A binder that meets exposed strands bordered by charged loops faces a mixed chemical problem: it must cover hydrocarbon surface while compensating the polar groups it deprives of water. The site studied here, on a DUF4359 domain-containing protein from Cyanophyceae, posed that problem to a nanobody. All structures and outcomes were model predictions, and experiments might show otherwise.

The target sequence was: MKRLRRWGYPSVVKPQVVKAWGLSAMLGLSGAIALAGIISTPQAAQAYIERVTLFLSRGPEEDYETFLRRAEAITRAAVQRSFDTDLLMTEVIVVVVGENQGLSIPIMEVQVTRNEWRERPDPQYWARYYESAPRLLSF

The starting nanobody was: QVQLVESGGGLVQPGGSLRLSCAASRSISSFLMMGWYRQAPGKERESVASHILDDHTSYADSVKGRFTISRDNAKNTVYLQMNSLKPEDTAVYYCTTLSSGRSTPSWGQGTQVTVSS

The two are predicted to dock like this:
């Protein structure tokens, strides 16, 4: 099982279950302490968070409002796919990066839990829009 | 709000190199984007380079192949390596960041780059 990649996002994620693979954890054959070492510790509940980055190029002469509606549409699809594909996923973060004339700038972000999305599957309601994006992308 | 401090500007001859640094007051691993913009006298501020997430970079056409953006998460610093500098690169260079959960970018105060004989 692969480790989830660490992203440069603010962490709203509880410590990931680090499924230590291929490390010194494979060296634990010293069984003499196993009986004495069973100490029950509370395990923090694990949040399974998927981070999705989508890239969207400006169409010919497309205005920013139309561009943003397209971003919302692909975000809706991505959130729904993430929750439908993996029943253990509790939260999805989608960032849409707009592209125009070789420049790339984030334009919106949606961060939702499964319960929030079930109650309101509407990217416009959950989205945070980056106000400077149209200027920075030269729209 | 994060504080950004640019450094590394100065006077350089055409064909020379400079490396700009942008130190952030908190971990840059939480940033969606860190970028460099510049403003020359009498011109509007323009994008130079951006670093999005861990591994996506983009460049203005006028600097492709000459400039390289990079980041060092351990030092909370973003760099702009500027090679083959031209007089047209003369400008104040600004560092900017966009953090997840914020709607507006943060800006540094800028550092002057002057390319002249």
């Amino acid at each position: 099982m692969k480790r989830l990649r660490r992203w440069g996002y603010p962490s709203v994620v509880k410590p990931q279950v680090v499924k230590a693979w291929g490390l010194s954890a494979m060296l634990g054959l010293s069984g003499a302490i196993a009986l004495a070492g069973i100490i029950s510790t509370p395990q923090a509940a694990q949040a399974y968070i998927e981070r999705v980055t989508l890239f969207l190029s400006r169409g010919p002469e497309e205005d920013y409002e139309t561009f943003l509606r397209r971003a919302e549409a692909i975000t809706r699809a991505a959130v729904q796919r993430s929750f439908d594909t993996d029943l253990l996923m509790t939260e999805v973060i989608v960032v849409v990066v707009g592209e125009n004339q070789g420049l790339s700038i984030p334009i919106m972000e949606v961060q939702v839990t499964r319960n929030e999305w079930r109650e309101r599957p509407d990217p416009q309601y959950w989205a945070r829009y980056y106000e400077s994006a149209p200027r920075l992308l030269s729209f | 709000q994060v504080q950004l401090v640019e450094s590394g500007g100065g006077l350089v001859q055409p064909g020379g190199s400079l490396r700009l640094s942008c130190a952030a007051s908190r971990s840059i691993s939480s940033f969606l984007m860190m970028g460099w913009y510049r403003q020359a006298p009498g011109k509007e501020r323009e994008s130079v380079a951006s670093h999005i997430l861990d591994d996506h970079t983009s460049y203005a056409d006028s600097v492709k192949g000459r400039f390289t953006i990079s980041r060092d998460n351990a030092k909370n610093t973003v760099y702009l390596q500027m090679n083959s500098l031209k007089p047209e690169d003369t400008a104040v260079y600004y560092c900017t960041t966009l953090s997840s959960g914020r709607s507006t970018p943060s800006w540094g105060q800028g550092t002057q780059v002057t390319v002249s004989s």

Residues are numbered sequentially along each chain, not by an antibody convention. At the outset, the binder's CDR2 loop hydrogen-bonded to target Ser104 through Ser50, His56 and Ser58. Leu32 and Met33 of CDR1, with Leu98 of CDR3, covered target Pro106 and Tyr130, while the rest of CDR3 ran past target Glu109, Arg128 and Glu131. Each trial changed the best binder so far, called the current lead.

The first trial changed Ser100 to Tyr in CDR3, and the computed verdict was strongly stabilizing for binding. Serine had offered a hydrogen bond to target Glu109. Tyrosine instead lay against that glutamate and reached target Ile93 and Val95, which suggested that its ring covered nonpolar surface beyond the reach of serine. The pose also shifted, bringing binder Leu32 onto target Pro106 and bonding binder Ser47 to the backbone of target Leu136, at the cost of some packing on target Glu131 and Ser132. The variant became the current lead.

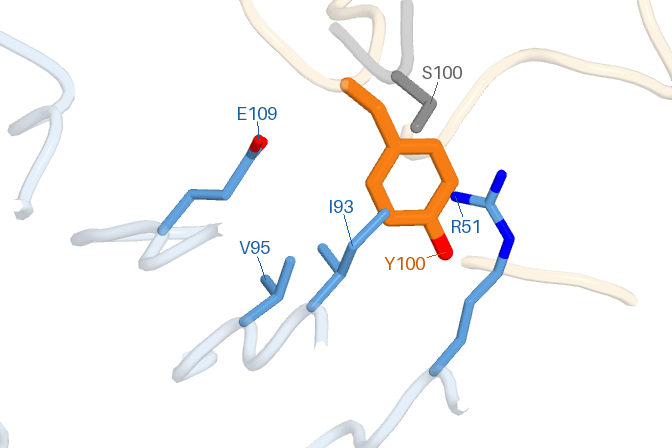
Ser100 to Tyr beside target Ile93, Val95 and Glu109, with the earlier binder laid onto the new pose, the old side chain gray, the new one orange and target residues blue. In every panel, a dashed line is a polar contact in that particular model; the text counts only contacts that most of the models share.

The second trial changed Ile52 to Phe and Ser58 to Tyr in CDR2, giving a variant predicted to associate far less readily than the current lead. Isoleucine had rested on target Val97 and Ser104, and serine had bonded to the latter's backbone. The variant could not be placed reliably. Two rings may have crowded this closely fitted strand, but neither change was tested alone.

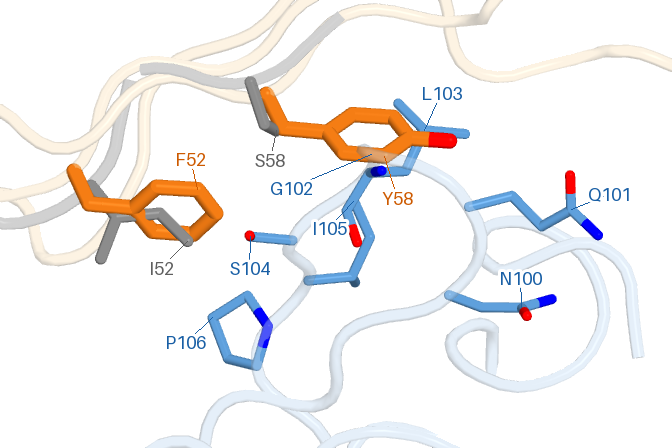
Ile52 to Phe and Ser58 to Tyr, laid onto the earlier pose beside target Leu103, Ser104 and Pro106.

In the third trial, Ser103 to Tyr in CDR3, modelled recognition was poorer than in the current lead. The tyrosine kept serine's backbone bond to target Glu131 and its contact with target Arg128, adding a hydrogen bond to target Glu109 and packing on target Tyr130. However, binder Gly101 lost its backbone bonds to target Glu109 and Arg128, and binder Tyr100 left target Ile93. The new contacts apparently displaced more valuable ones.

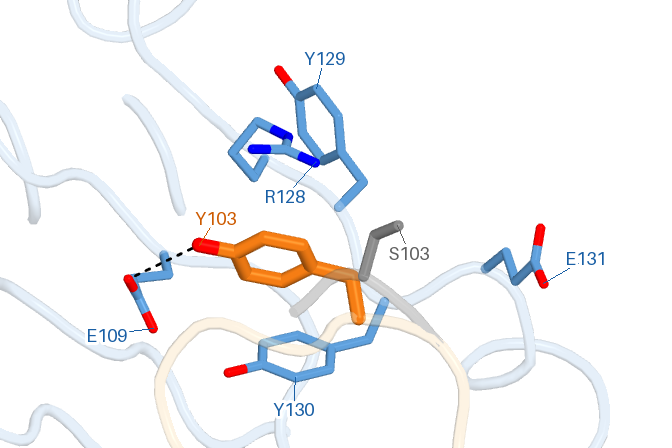
Ser103 to Tyr among target Glu109, Arg128, Tyr130 and Glu131.

Given Ser58 to Leu and Ser103 to Phe in the fourth trial, the model expected greatly diminished binding. These positions had hydrogen-bonded to the target backbone, at Ser104 and Glu131 respectively, and no dependable pose emerged for the variant. The result was consistent with a preference for small polar residues at one or both.

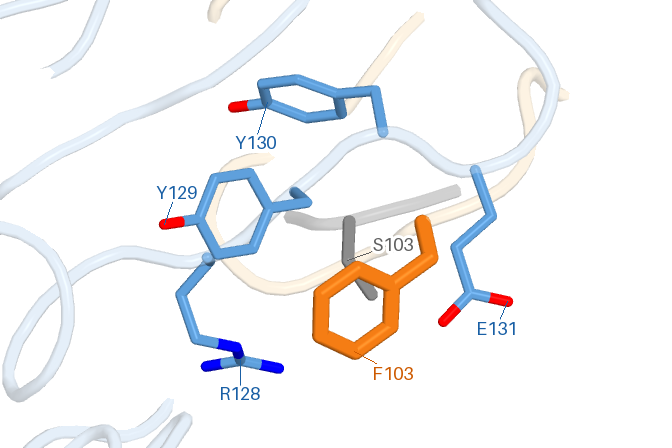
Ser103 to Phe near target Arg128, Tyr129, Tyr130 and Glu131.

The fifth trial changed Asp55 to Gly in CDR2 and Pro105 to Gly in CDR3, and the pair was predicted to stabilize binding. Position 55 had no persistent contact in either form, while position 105 went from grazing target Ser132 to grazing target Tyr130. The gains lay elsewhere: binder Met33 met target Tyr130 and framework Trp107 met target Leu136, although binder Arg45 approached the like charge of target Arg135. Glycine's backbone freedom may have let other residues settle. Both changes were carried forward.

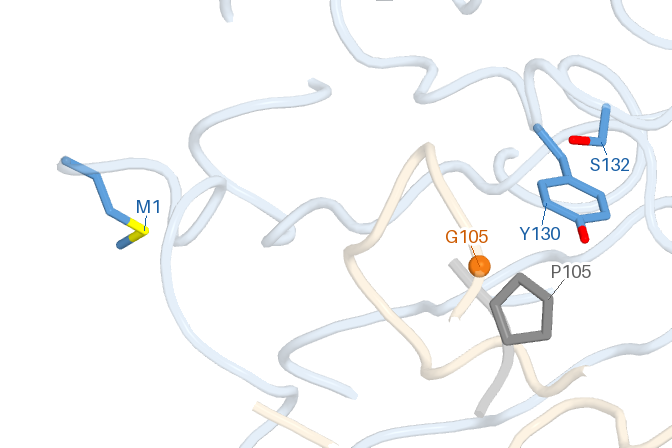
Pro105 to Gly with target Tyr130 and Ser132.

With Leu98 to Gly, the sixth trial's variant was computed to associate less readily than the current lead. Leucine had bridged target Pro106 and Tyr130, whereas glycine made no lasting contact. The pose moved, binder Tyr100 left target Val95, and binder Gly101 lost its backbone bonds. The leucine thus appeared both to cover a hydrophobic patch and to position the rest of CDR3.

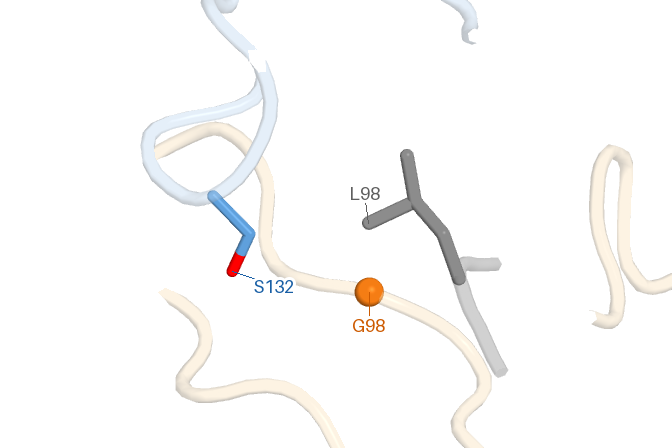
Leu98 to Gly near target Ser132, with the earlier binder laid onto the new pose.

In the seventh trial, Tyr100 to Lys with Gly105 to Ala, predicted recognition was far poorer. Lysine formed a salt bridge with target Glu109, but gave up the packing on target Ile93 and Val95 and sat near the positive target Arg51. Alanine gained a backbone bond to target Ser132 as the pose shifted. Although the changes were not separated, a salt bridge beside a repelling charge was plausibly a poor exchange for buried nonpolar surface.

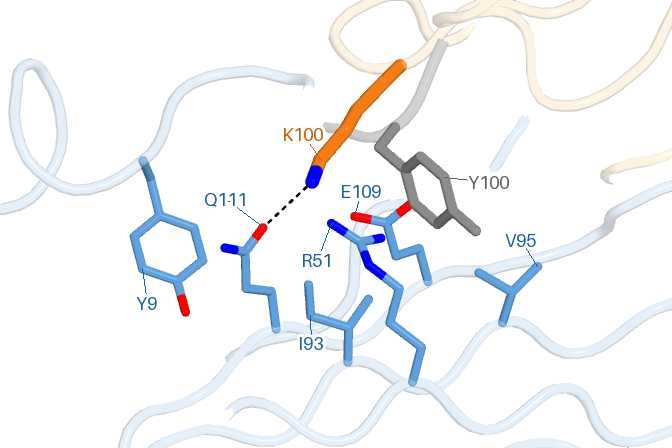
Tyr100 to Lys among target Arg51, Ile93, Val95 and Glu109.

Given Ser50 to Gly and Tyr59 to Val in CDR2, the eighth trial, binding was expected to diminish. Glycine lacked the hydroxyl that had bonded to the backbone of target Ser104, and position 59 lost its backbone pairing with target Gly102. New contacts between binder Asp61 and target Gln101 seemed insufficient to repay those losses.

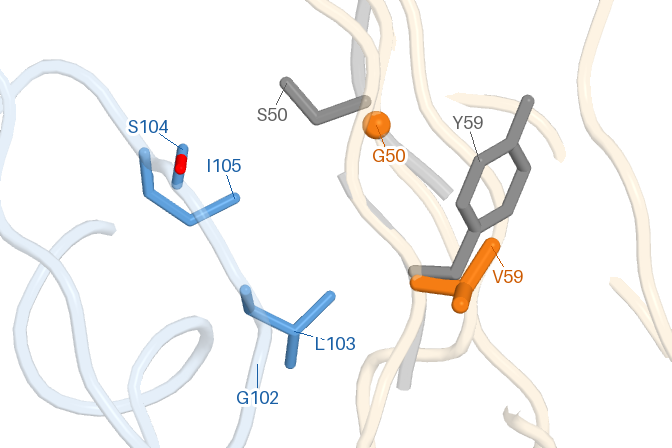
Tyr59 to Val and Ser50 to Gly along target Gly102, Leu103, Ser104 and Ile105.

The ninth trial changed Met33 to Ile and His56 to Trp, and the computed verdict was strongly destabilizing for binding. Methionine had lain on target Pro106 and Tyr130, while histidine had touched target Phe55 and bonded to target Ser104. With no trustworthy pose for the variant, a poor fit of the branched isoleucine or the broad indole remained conjecture.

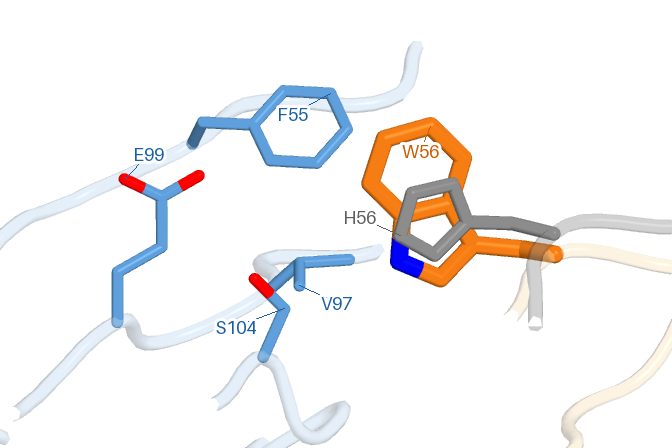
His56 to Trp near target Phe55, Val97, Glu99 and Ser104.

The tenth trial combined Leu98 to Gly, Tyr100 to Arg and Thr104 to Ala in CDR3, and the variant was predicted to associate far less readily. Glycine and alanine largely surrendered the packing on target Pro106, Tyr130 and Glu131. Arginine paired with target Glu109 and bonded to target Gln111, but left the nonpolar patch and approached target Arg128. Since Leu98 to Gly had been unfavorable alone, the loss could not be assigned simply to arginine.

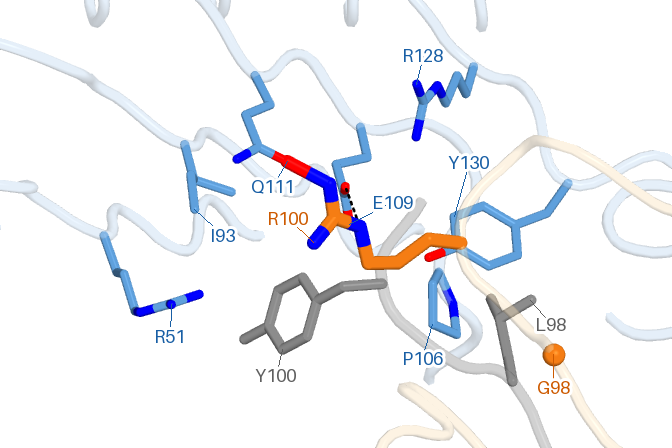
Tyr100 to Arg and Leu98 to Gly with target Pro106, Glu109, Gln111, Arg128 and Tyr130.

In the eleventh trial, Phe31 to Leu, Met34 to Thr and Thr104 to Lys, modelled recognition improved over the current lead. Neither CDR1 position, 31 or 34, steadily touched the target before or after. In CDR3, threonine had leaned on target Glu131, whereas lysine only brushed target Tyr130. The contacts did not explain the gain. All three changes were retained.

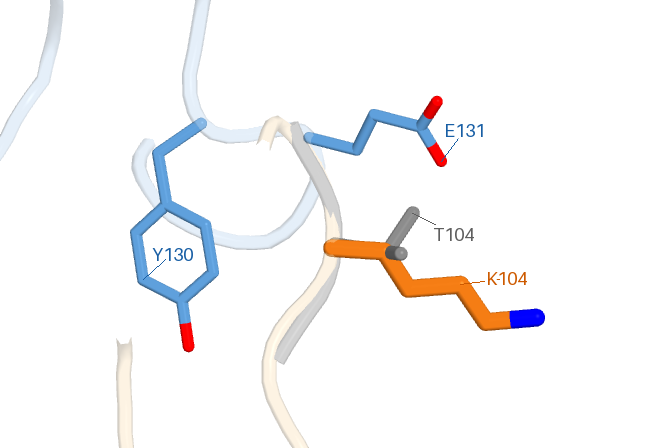
Thr104 to Lys beside target Tyr130 and Glu131.

Given Met33 to Arg, Ile52 to Leu and Gly101 to Arg in the twelfth trial, the model expected much weaker binding. Methionine and isoleucine had covered the nonpolar surface around target Pro106, and the glycine backbone had bonded to target Glu109 and Arg128. No reliable complex was found. Charge on a hydrophobic patch, or a long cation beside target Arg128, could each have contributed.

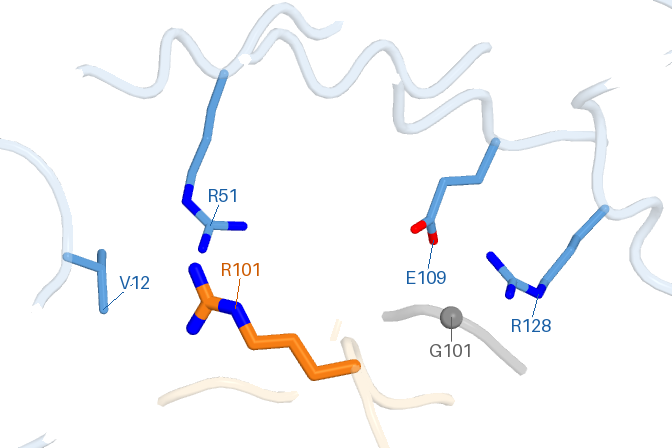
Gly101 to Arg, laid onto the earlier pose near target Arg51, Glu109 and Arg128.

The thirteenth trial changed Ser30 to Gly in CDR1 and Leu53 to Gln in CDR2, with a predicted stabilizing effect on binding. Leucine had scarcely reached target Thr53, whereas glutamine hydrogen-bonded to it. Position 30 stayed out of steady contact, and binder Tyr100 slipped from target Ile93. Matching an amide to a hydroxyl was a reasonable source of the gain, though a contribution from glycine could not be excluded. Both changes entered the current lead.

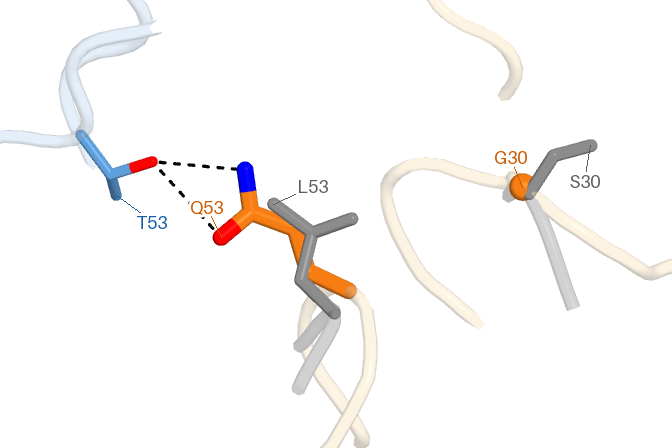
Leu53 to Gln and Ser30 to Gly, shown with target Thr53.

With Ser50 to Phe, His56 to Tyr and Tyr100 to Thr, the fourteenth trial's variant was computed to associate about as readily as the current lead, which was kept. Positions 50 and 56 lost their hydrogen bonds to target Ser104, and threonine hardly met target Glu109. In return, phenylalanine covered target Leu103, Ile105 and Leu136, while the new tyrosine lay on target Phe55 and Ser104. Packing gained in one region may have offset packing lost in another.

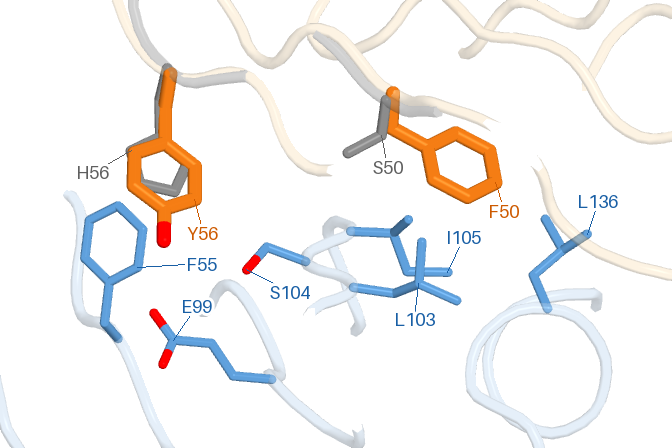
His56 to Tyr and Ser50 to Phe with target Phe55, Leu103, Ser104, Ile105 and Leu136.

In the fifteenth trial, His56 to Arg with Leu98 to Met, predicted recognition roughly equalled that of the current lead. Arginine stayed against target Phe55 without bonding to target Ser104. Methionine preserved leucine's contacts and extended to target Ile105 and Ala133, while binder Gln53 lost its hydrogen bond. Gains and losses seemed to balance, and neither change was adopted.

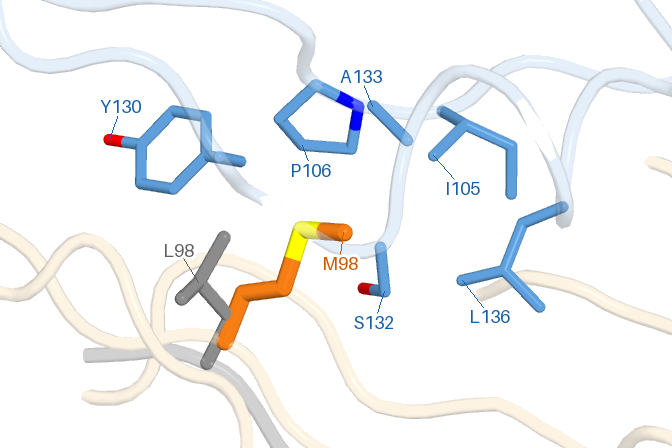
Leu98 to Met among target Ile105, Pro106, Tyr130 and Ala133.

Given Thr34 to Met and Tyr100 to Ser, two reversions made in the sixteenth trial, binding was expected to fall sharply. Position 34 still made no steady contact. Serine recovered its hydrogen bond to target Glu109 but could not cover target Val95, and the contacts of binder Met33 with target Tyr130 and binder Gln53 with target Thr53 lapsed. Read alongside the first trial, this pointed to loss of the ring as the likelier cause.

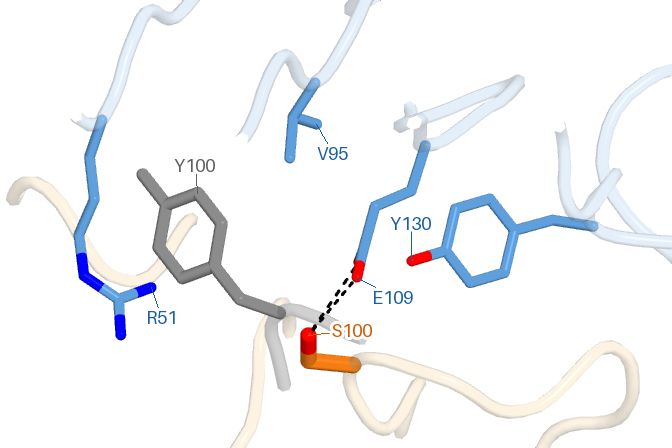
Tyr100 to Ser beside target Arg51, Val95, Glu109 and Tyr130.

The best design was that of the thirteenth trial, predicted with a confident interface to bind far better than the start. It carried Ser30 to Gly, Phe31 to Leu, Met34 to Thr, Leu53 to Gln, Asp55 to Gly, Ser100 to Tyr, Thr104 to Lys and Pro105 to Gly.

Its sequence was: QVQLVESGGGLVQPGGSLRLSCAASRSISGLLMTGWYRQAPGKERESVASHIQDGHTSYADSVKGRFTISRDNAKNTVYLQMNSLKPEDTAVYYCTTLSYGRSKGSWGQGTQVTVSS

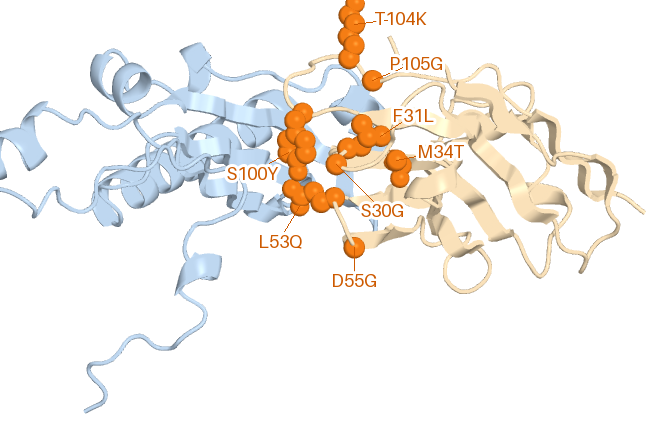
The final complex, with the target pale blue, the binder pale orange and side chains that differ from the start as orange spheres.

The predictions favored a hydrophobic center held in register by hydrogen bonds. Binder Met33 and Leu98 supplied nonpolar side chains over target Pro106 and Tyr130, supported by binder Leu32 and Ile52, and methionine appeared acceptable at 98. At binder position 100, tyrosine spanning target Val95 and Glu109 gave the clearest single gain; it was replaced without loss only when aromatic residues arrived at 50 and 56. Around this center, the favored binder kept Ser50, His56 and Ser58 bonded to target Ser104, offered Gln53 to target Thr53, and left Gly101 and Ser103 small, with their backbones engaging the target.

The predictions disfavored stripping the side chain from binder position 98 or placing a ring at 103. Variants with a positive charge at 33, 100 or 101, bulk at 58, or a replacement for Ile52 also fared poorly, though always with other changes present. An added salt bridge or extra packing was generally not favored when it cost the existing nonpolar cover or backbone hydrogen bonds.